Q: What is the target, and where does the binder sit on it?

A: It is EspC, an excreted virulence factor of the type VII ESX system from Actinopolyspora, or possibly one domain of it. The site is a long, mostly helical surface, where leucines, alanines and valines lie among charged side chains. The binder, a 76-residue minibinder, lays two helices along it.

Q: These are the starting sequences.

Target: MLDDIRDRLRQITDTVPVPELSEAETKLDELRCQLWQVASGSDQVHVRQALGRLSLAHEKTGEALQAMTLASDHTRDYTTAL

Binder: DDEEEDAPDLYREALEEGISALSEARDELSSLYEPAEEDDDDDESEVILRILSEAIRILSEVIAKLMSSFKSNLSS

Structure prediction before any mutation:
Amino acid sequence: MLDDIRDRLRQITDTVPVPELSEAETKLDELRCQLWQVASGSDQVHVRQALGRLSLAHEKTGEALQAMTLASDHTRDYTTAL
Amino acid sequence: DDEEEDAPDLYREALEEGISALSEARDELSSLYEPAEEDDDDDESEVILRILSEAIRILSEVIAKLMSSFKSNLSS
Repeated sequence: MLDDIRDRLRQITDTVPVPELSEAETKLDELRCQLWQVASGSDQVHVRQALGRLSLAHEKTGEALQAMTLASDHTRDYTTAL
Repeated sequence: DDEEEDAPDLYREALEEGISALSEARDELSSLYEPAEEDDDDDESEVILRILSEAIRILSEVIAKLMSSFKSNLSS
């Protein structure tokens, strides 16, 4: 019983892709900044739409990163309490 | 209605929410991404398409990682 719980917790911790999600969040932020620079001189609606959607994608990636980090912290806290 | 305190349930919810949100964002970016069939040969347009294409690729990679984690959590 306890050994099964430890195995599940270890699998969860090993499979959480926090580093990969953090890298993606950083790269999306860089792309957002690049698009912002391009869009600053443009009146085109599709450019403004692209900027808005990329900003949203970056924001959603950060939210996912935060959720995964919290889940990872909870697993570590739970294991400590065992 | 049950108060879930198990770490596996928290991970599952986080994975599901992350996959859903990023997939939606990727789909919205893809709907705006229109490869130039006939273009004005603007350097600005080329840069914008490159940025959108890269963002879509990054989202696809992260979604695949989240799905891989999710499948491992389900245990086969």

How should I read the results?

A: All structures and outcomes here are model predictions, untested by experiment. Each round is compared with the parent, the best design so far. Mutations are always in the binder, and the residues they touch belong to the target.

Q: Round 1 is Y11Q/L15D/A25L. Y11 rests on the target's I12 and V16, L15 on M68, and A25 on A57. What happens?

A: Predicted binding is about unchanged, so the parent stays. Q11 and D15 only graze the target, while L25 reaches R53, L56 and A57. Its extra packing may offset what the polar replacements give up.

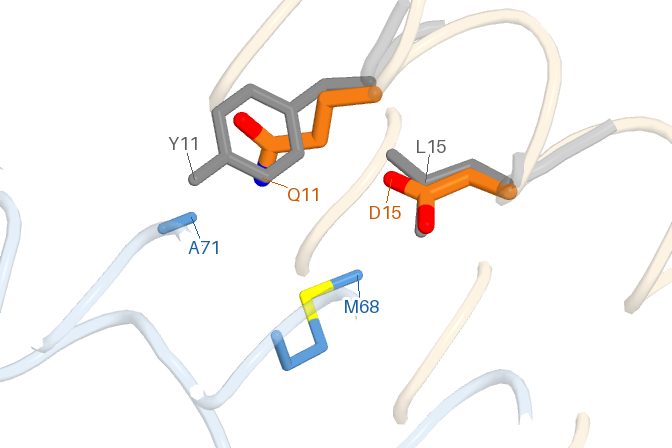
Y11Q and L15D by target M68 and A71, with the old binder laid onto the new pose, old side chains gray, new ones orange and target residues blue. Only one of the repeated predictions is pictured each time, with dashes for its possible hydrogen bonds; the text goes by what most predictions agree on, which may be fewer bonds.

Q: In round 2, A14V/I51L/V62S, A14 touches A67 and M68, I51 touches L31, Q34 and L35, and V62 touches A24. How does it fare?

A: It is predicted to bind more weakly and is dropped. V14 keeps its partners, but L51 loses L31 and S62 hardly reaches A24. Thinner nonpolar packing along the second helix is a likely cause.

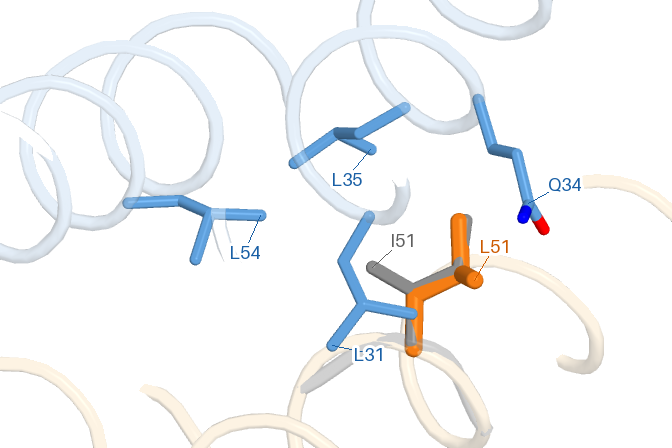
I51L beside target L31, Q34, L35 and L54.

Q: Round 3 brings E4V/P35E/E44M. E4 and P35 have no steady partner, while E44 lies against V38 and hydrogen-bonds to S42. The result?

A: The set is expected to enhance affinity and becomes the parent. M44 packs against V38 and V47, E35 brushes H46 and Q49, and V4 stays free. Methionine plausibly suits those valines better than a charged group, though replacing proline could also help the helix.

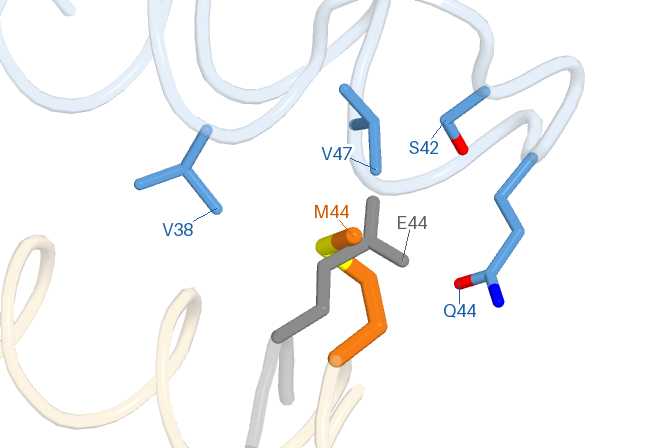
E44M among target V38, S42, Q44 and V47.

Q: What about L22Y/I51Y/S69L in round 4? L22 contacts K60 and T61, I51 contacts L31, Q34 and L35, and S69 hydrogen-bonds to the T15 backbone.

A: These mutations are predicted to impair binding and are discarded. Y22 meets L21, T61 and A64 and bonds to the T61 backbone, Y51 keeps its partners, and L69 trades the hydrogen bond for contact with P17. That lost bond may matter, or the rings may fit awkwardly.

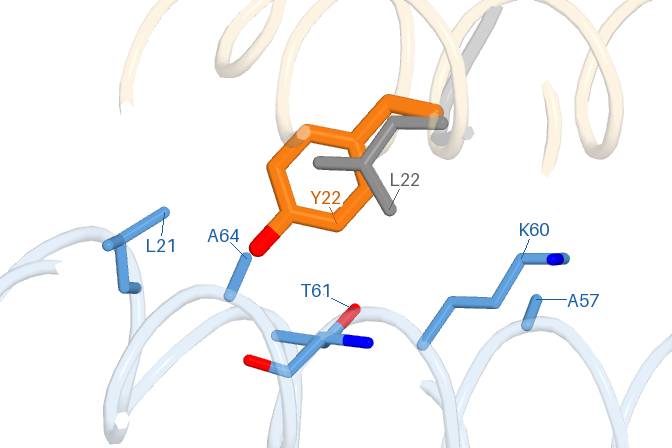
L22Y with target L21, A57, K60, T61 and A64.

Q: Round 5 is Y11H/L22A/D39R. Y11 now touches I12, V16, M68 and A71, L22 touches K60 and T61, and D39 touches H46. What follows?

A: This design is less likely to bind, by the model, so the parent stands. H11 gains a hydrogen bond to T75 and R39 stays on H46, but A22 loses steady contact. Alanine is probably too short to replace leucine there.

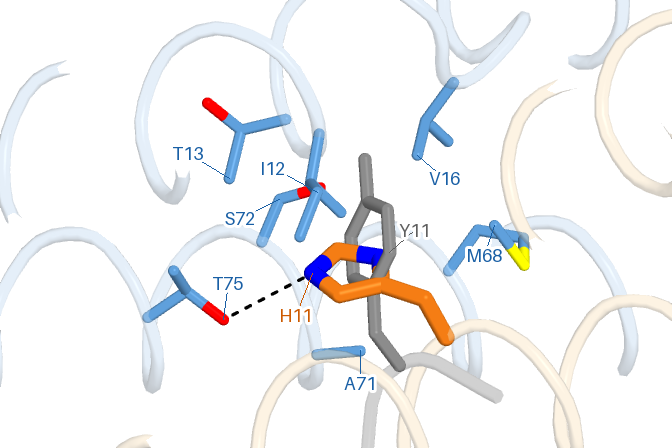
Y11H amid target I12, T13, V16, M68, A71, S72 and T75.

Q: For round 6, E54M/L66W/S69M, E54 lies on L31, L66 skims P17 and L21, and S69 bonds to the T15 backbone. What is predicted?

A: Binding is predicted to diminish, and nothing is kept. M54 stays on L31, W66 reaches L21, A64 and M68, and M69 covers T15, V16 and P17. The serine's hydrogen bond disappears again, and the added bulk may displace neighbours, since binder V62 leaves A24.

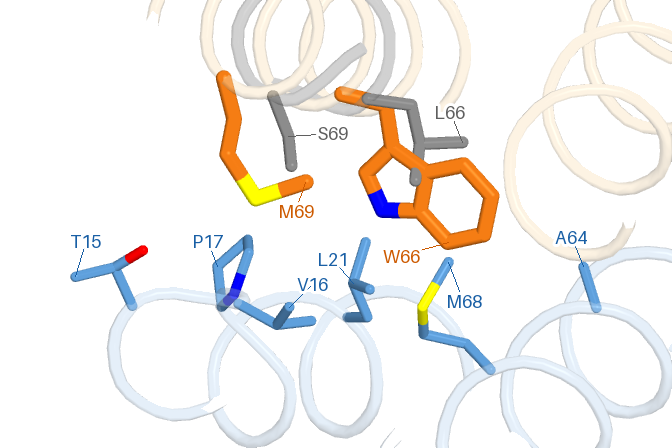
L66W and S69M near target T15, V16, P17, L21, A64 and M68.

Q: Round 7 makes A7V/Y11F/A14L. A7 touches T75, Y11 touches I12, V16, M68 and A71, and A14 touches A67 and M68. How does that compare?

A: It is predicted to bind much more tightly and becomes the parent. V7 adds L9 and I12, F11 sits against I12, V16, A71 and S72, and L14 keeps A67 and M68. Larger aliphatic groups and a ring without its hydroxyl probably suit this greasy patch, though no single mutation can take the credit.

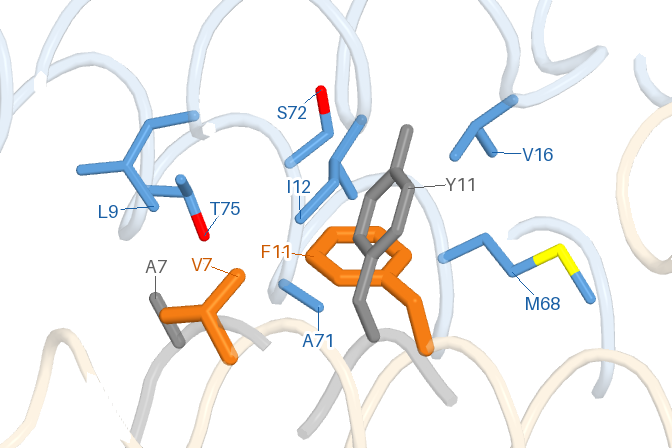
Y11F and A7V against target L9, I12, V16, M68, A71, S72 and T75.

Q: And round 8, A25V/D27G/M44L? A25 rests on A57, D27 has no steady partner, and M44 meets V38, Q44 and V47.

A: Expected affinity hardly moves, and the parent is retained. V25 spreads onto L56 and K60, G27 stays free, and L44 swaps the methionine's partners for A39. Gains and losses may cancel.

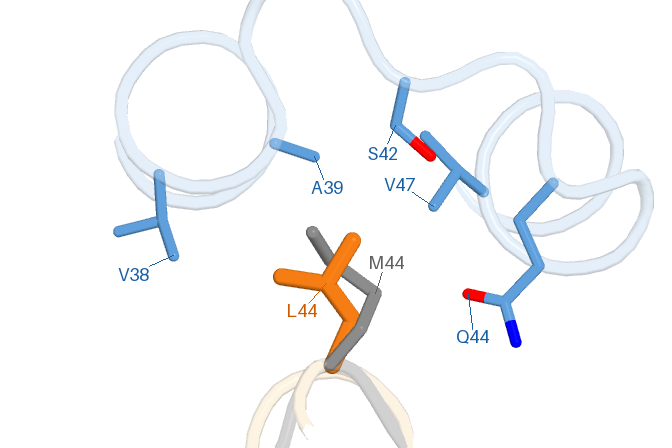
M44L near target V38, A39, S42, Q44 and V47.

Q: Round 9 is F11L/L15R/I51Q. F11 contacts I12, V16, A71 and S72, L15 contacts M68, and I51 contacts L31, Q34 and L35. What comes of it?

A: It is expected to reduce affinity and is set aside. L11 keeps only I12 and A71, R15 grazes M68, and Q51 hydrogen-bonds to Q34 and the L31 backbone. Those bonds apparently fail to repay the lost hydrophobic contact.

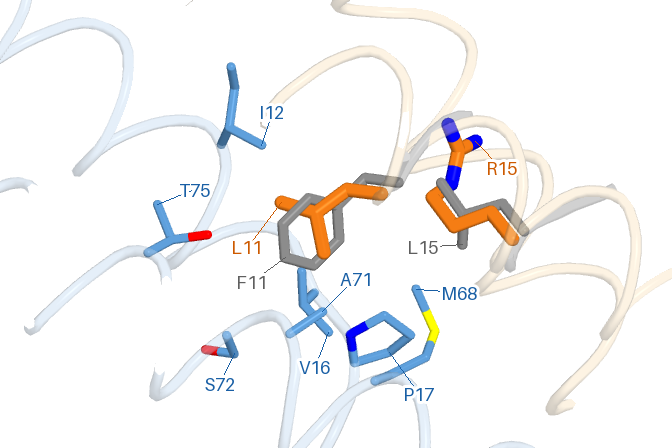
F11L and L15R with target I12, V16, P17, M68, A71, S72 and T75.

Q: In round 10, A36Y/E54D/L66V, A36 sits on H46, E54 on L31, and L66 on P17 and M68. The outcome?

A: The trio is predicted to impair binding severely, so the parent remains. D54 and V66 keep their partners, while Y36 packs against H46 and A50 and bonds to the backbone of H46 and V47. The tyrosine may shift the first helix, since binder V7, P8 and F11 each lose contact with part of the target.

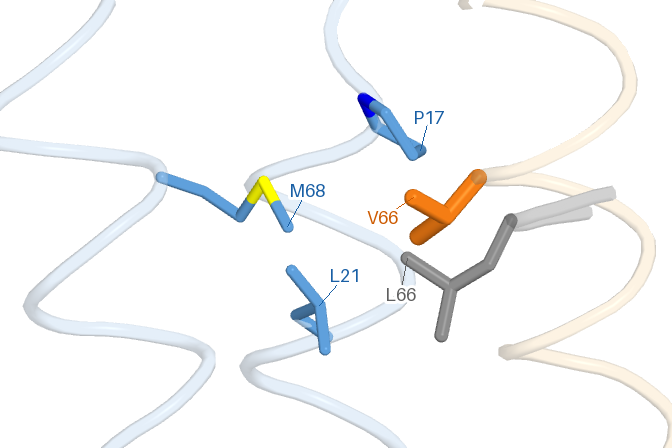
L66V beside target P17, L21 and M68.

Q: Round 11 brings E5F/A21E/V47I. E5 brushes R8, A21 touches K60, and V47 touches V38. What does the model say?

A: The design is about as likely to bind, by the model, and is not adopted. F5 finds no steady partner, I47 stays on V38, and E21 forms a salt bridge with K60. Such ion pairs often add little when exposed, because water competes for both charges.

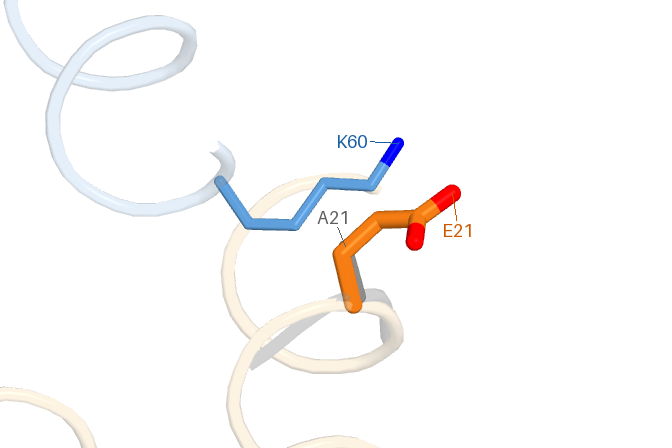
A21E next to target K60.

Q: What of E3I/E28L/V62L in round 12? E3 skims Y78, E28 has a backbone hydrogen bond with R53, and V62 contacts E20, L21 and A24.

A: Predicted binding holds level, and the parent stays. I3 settles on Y78, L28 packs against R53 and keeps the bond, and L62 has the valine's partners. Preserving the existing contacts may explain the tie.

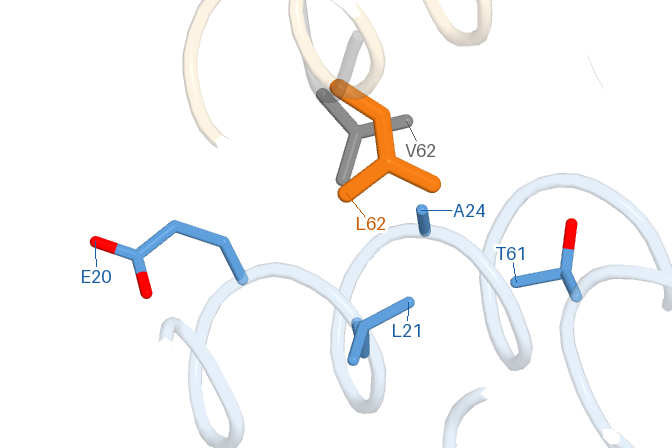
V62L with target E20, L21, A24 and T61.

Q: Round 13 is L22R/A36S/E54V. L22 lies against K60, A36 against H46, and E54 against L31. How does it do?

A: It is predicted to bind far more weakly and is dropped. R22 moves to T61, S36 loses H46, and V54 stays on L31. Arginine may be unwelcome near the positive K60, and valine is a poorer helix former than glutamate.

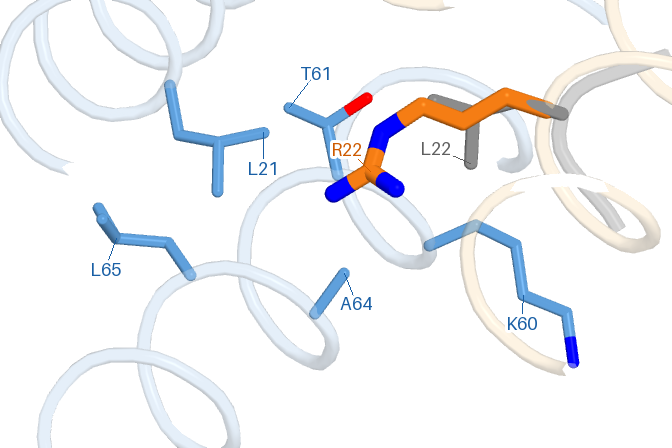
L22R among target L21, K60, T61, A64 and L65.

Q: For round 14, L10K/E28K/L59A, L10 grazes A71, E28 has its backbone bond with R53, and L59 rests on the target's L28. What happens?

A: A sharp reduction in affinity is expected, so none is carried forward. K10 and A59 have no steady contact, and K28 only brushes R53 and L56, without the bond. Lysine may be repelled by R53, and removing both leucines could loosen the packing.

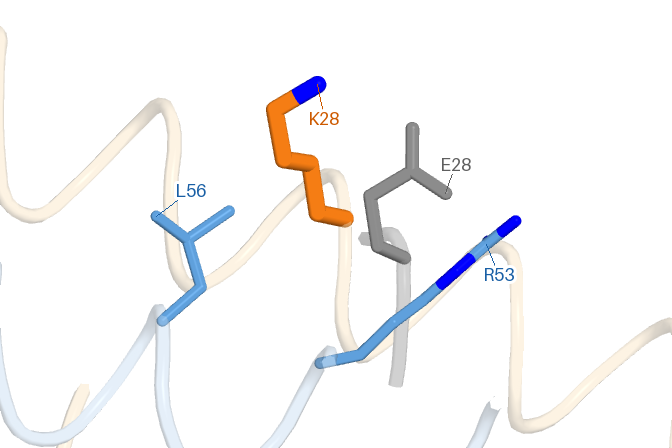
E28K near target R53 and L56.

Q: Round 15 makes P8K/N73I/S75N. P8 touches I12, N73 only skims it, and S75 has no steady partner. The prediction?

A: The set is predicted to boost binding and becomes the parent. I73 packs against T15, N75 stays free, and K8 keeps I12, although it approaches the like-charged R8. The isoleucine contact may help, as may removing a helical proline.

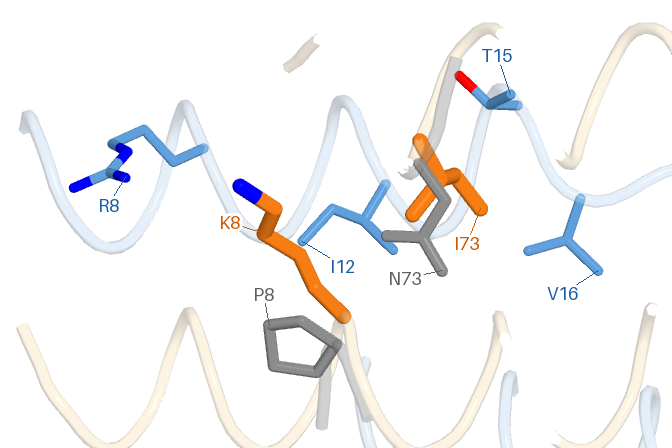
P8K and N73I by target R8, I12, T15 and V16.

Q: In round 16, E28L/A36V/S76V, E28 now has packing, a salt bridge and a backbone bond with R53. A36 brushes H46, and S76 has no steady partner. What follows?

A: Expected affinity is much the same, leaving the parent in place. L28 gives up only the salt bridge, V36 packs against H46, and V76 meets R8, Q11 and I12, with a backbone bond to R8. As in round 12, the negative charge at binder position 28 seems dispensable.

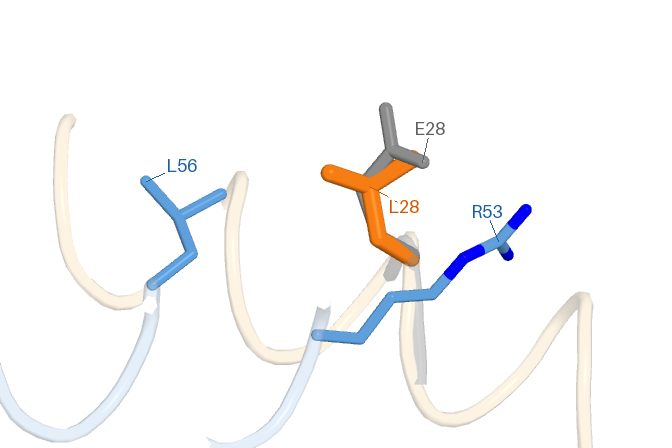
E28L beside target R53 and L56.

Q: And round 17, A21F/E28D/I58S? A21 touches K60, E28 engages R53 as before, and I58 lies on the target's A24, K27 and L28.

A: It is predicted to bind about as tightly and is not kept. F21 stays on K60, D28 retains only the backbone bond, and S58 loses most of the isoleucine's packing. New polar links, from binder R50 to Q34 and binder E54 to K27, may compensate.

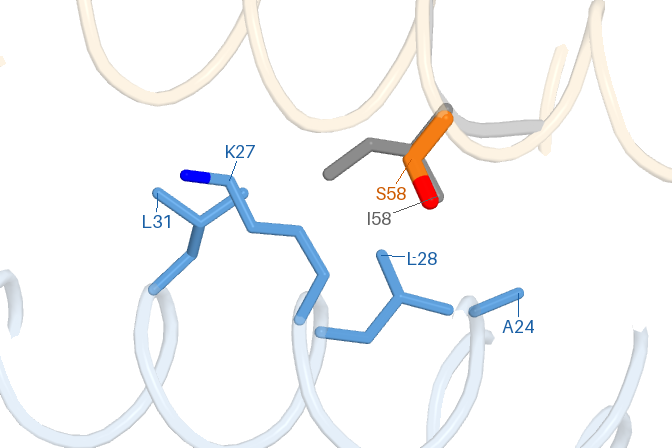
I58S facing target A24, K27, L28 and L31.

Q: Round 18 is E54Q/V62L/S76V. E54 contacts L31, V62 contacts E20, L21 and A24, and S76 is free. How does it compare?

A: No real change in binding is predicted, so the parent holds. Q54 and L62 keep their partners, and V76 again reaches R8, Q11 and I12. Glutamine has glutamate's shape, which may matter more than charge beside L31.

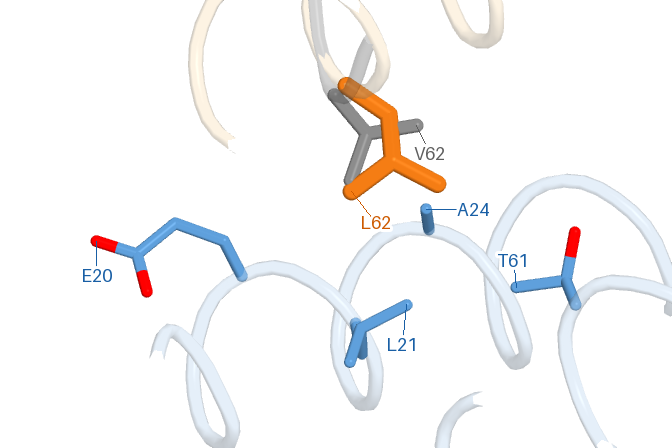
V62L against target E20, L21, A24 and T61.

Q: Round 19 brings G18A/L29I/V62L. G18 skims A64, L29 rests on R53, and V62 on E20, L21 and A24. The result?

A: By the model, it is neither more nor less likely to bind, and the parent stays. A18 brushes A64 and M68, while I29 and L62 keep their partners. These conservative swaps probably offer the target much the same surface.

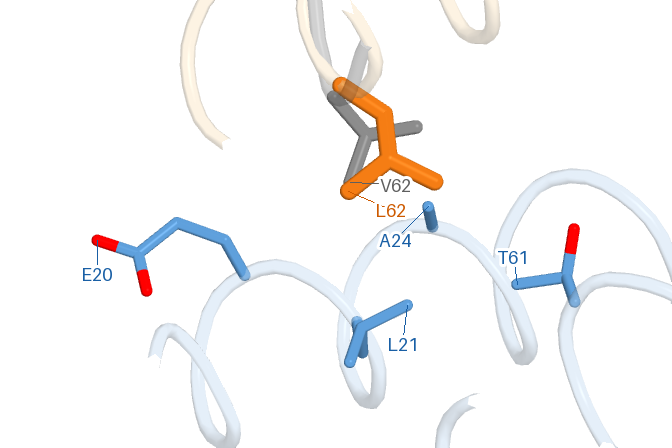
V62L alongside target E20, L21, A24 and T61.

Q: Which design is best overall?

A: The one from round 15, which carries E4V/P35E/E44M, A7V/Y11F/A14L and P8K/N73I/S75N. It is predicted to bind much more tightly than the starting design, with a confidently modelled interface.

Final binder: DDEVEDVKDLFRELLEEGISALSEARDELSSLYEEAEEDDDDDMSEVILRILSEAIRILSEVIAKLMSSFKSILNS

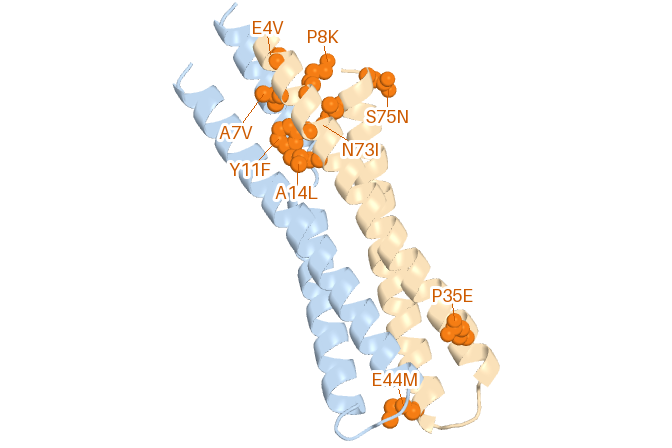
The whole final complex, with the target pale blue, the binder pale orange and side chains that differ from the start as orange spheres.

Q: So what does this target want from a binder?

A: The predictions favor well-fitted nonpolar side chains along both helices, though mutations came in sets and individual roles are inferred. On the first helix, the largest predicted gain comes with V7, F11 and L14, covering the target's L9, I12, V16, A67, M68 and A71. They also favor keeping binder L22 by target K60.

On the second helix, they favor M44 on the target's V38 and V47, I51 on L31 and L35, valine or leucine at 62 on L21 and A24, and L66 on P17 and L21. Beside the target's T15, they favor S69 for its hydrogen bond and I73 for packing. Binder position 54 seems to suit glutamate or glutamine, while 21, 25 and 28 tolerate some variety.

The predictions argue against positive charge at binder 22 or 28, near the target's K60 and R53, and against shrinking L22 or L59 to alanine. Large rings at binder 22, 36, 51 or 66 and bulky replacements for S69 appear only in designs predicted to bind more weakly. Extra hydrogen bonds or salt bridges seem a poor substitute for a close nonpolar fit.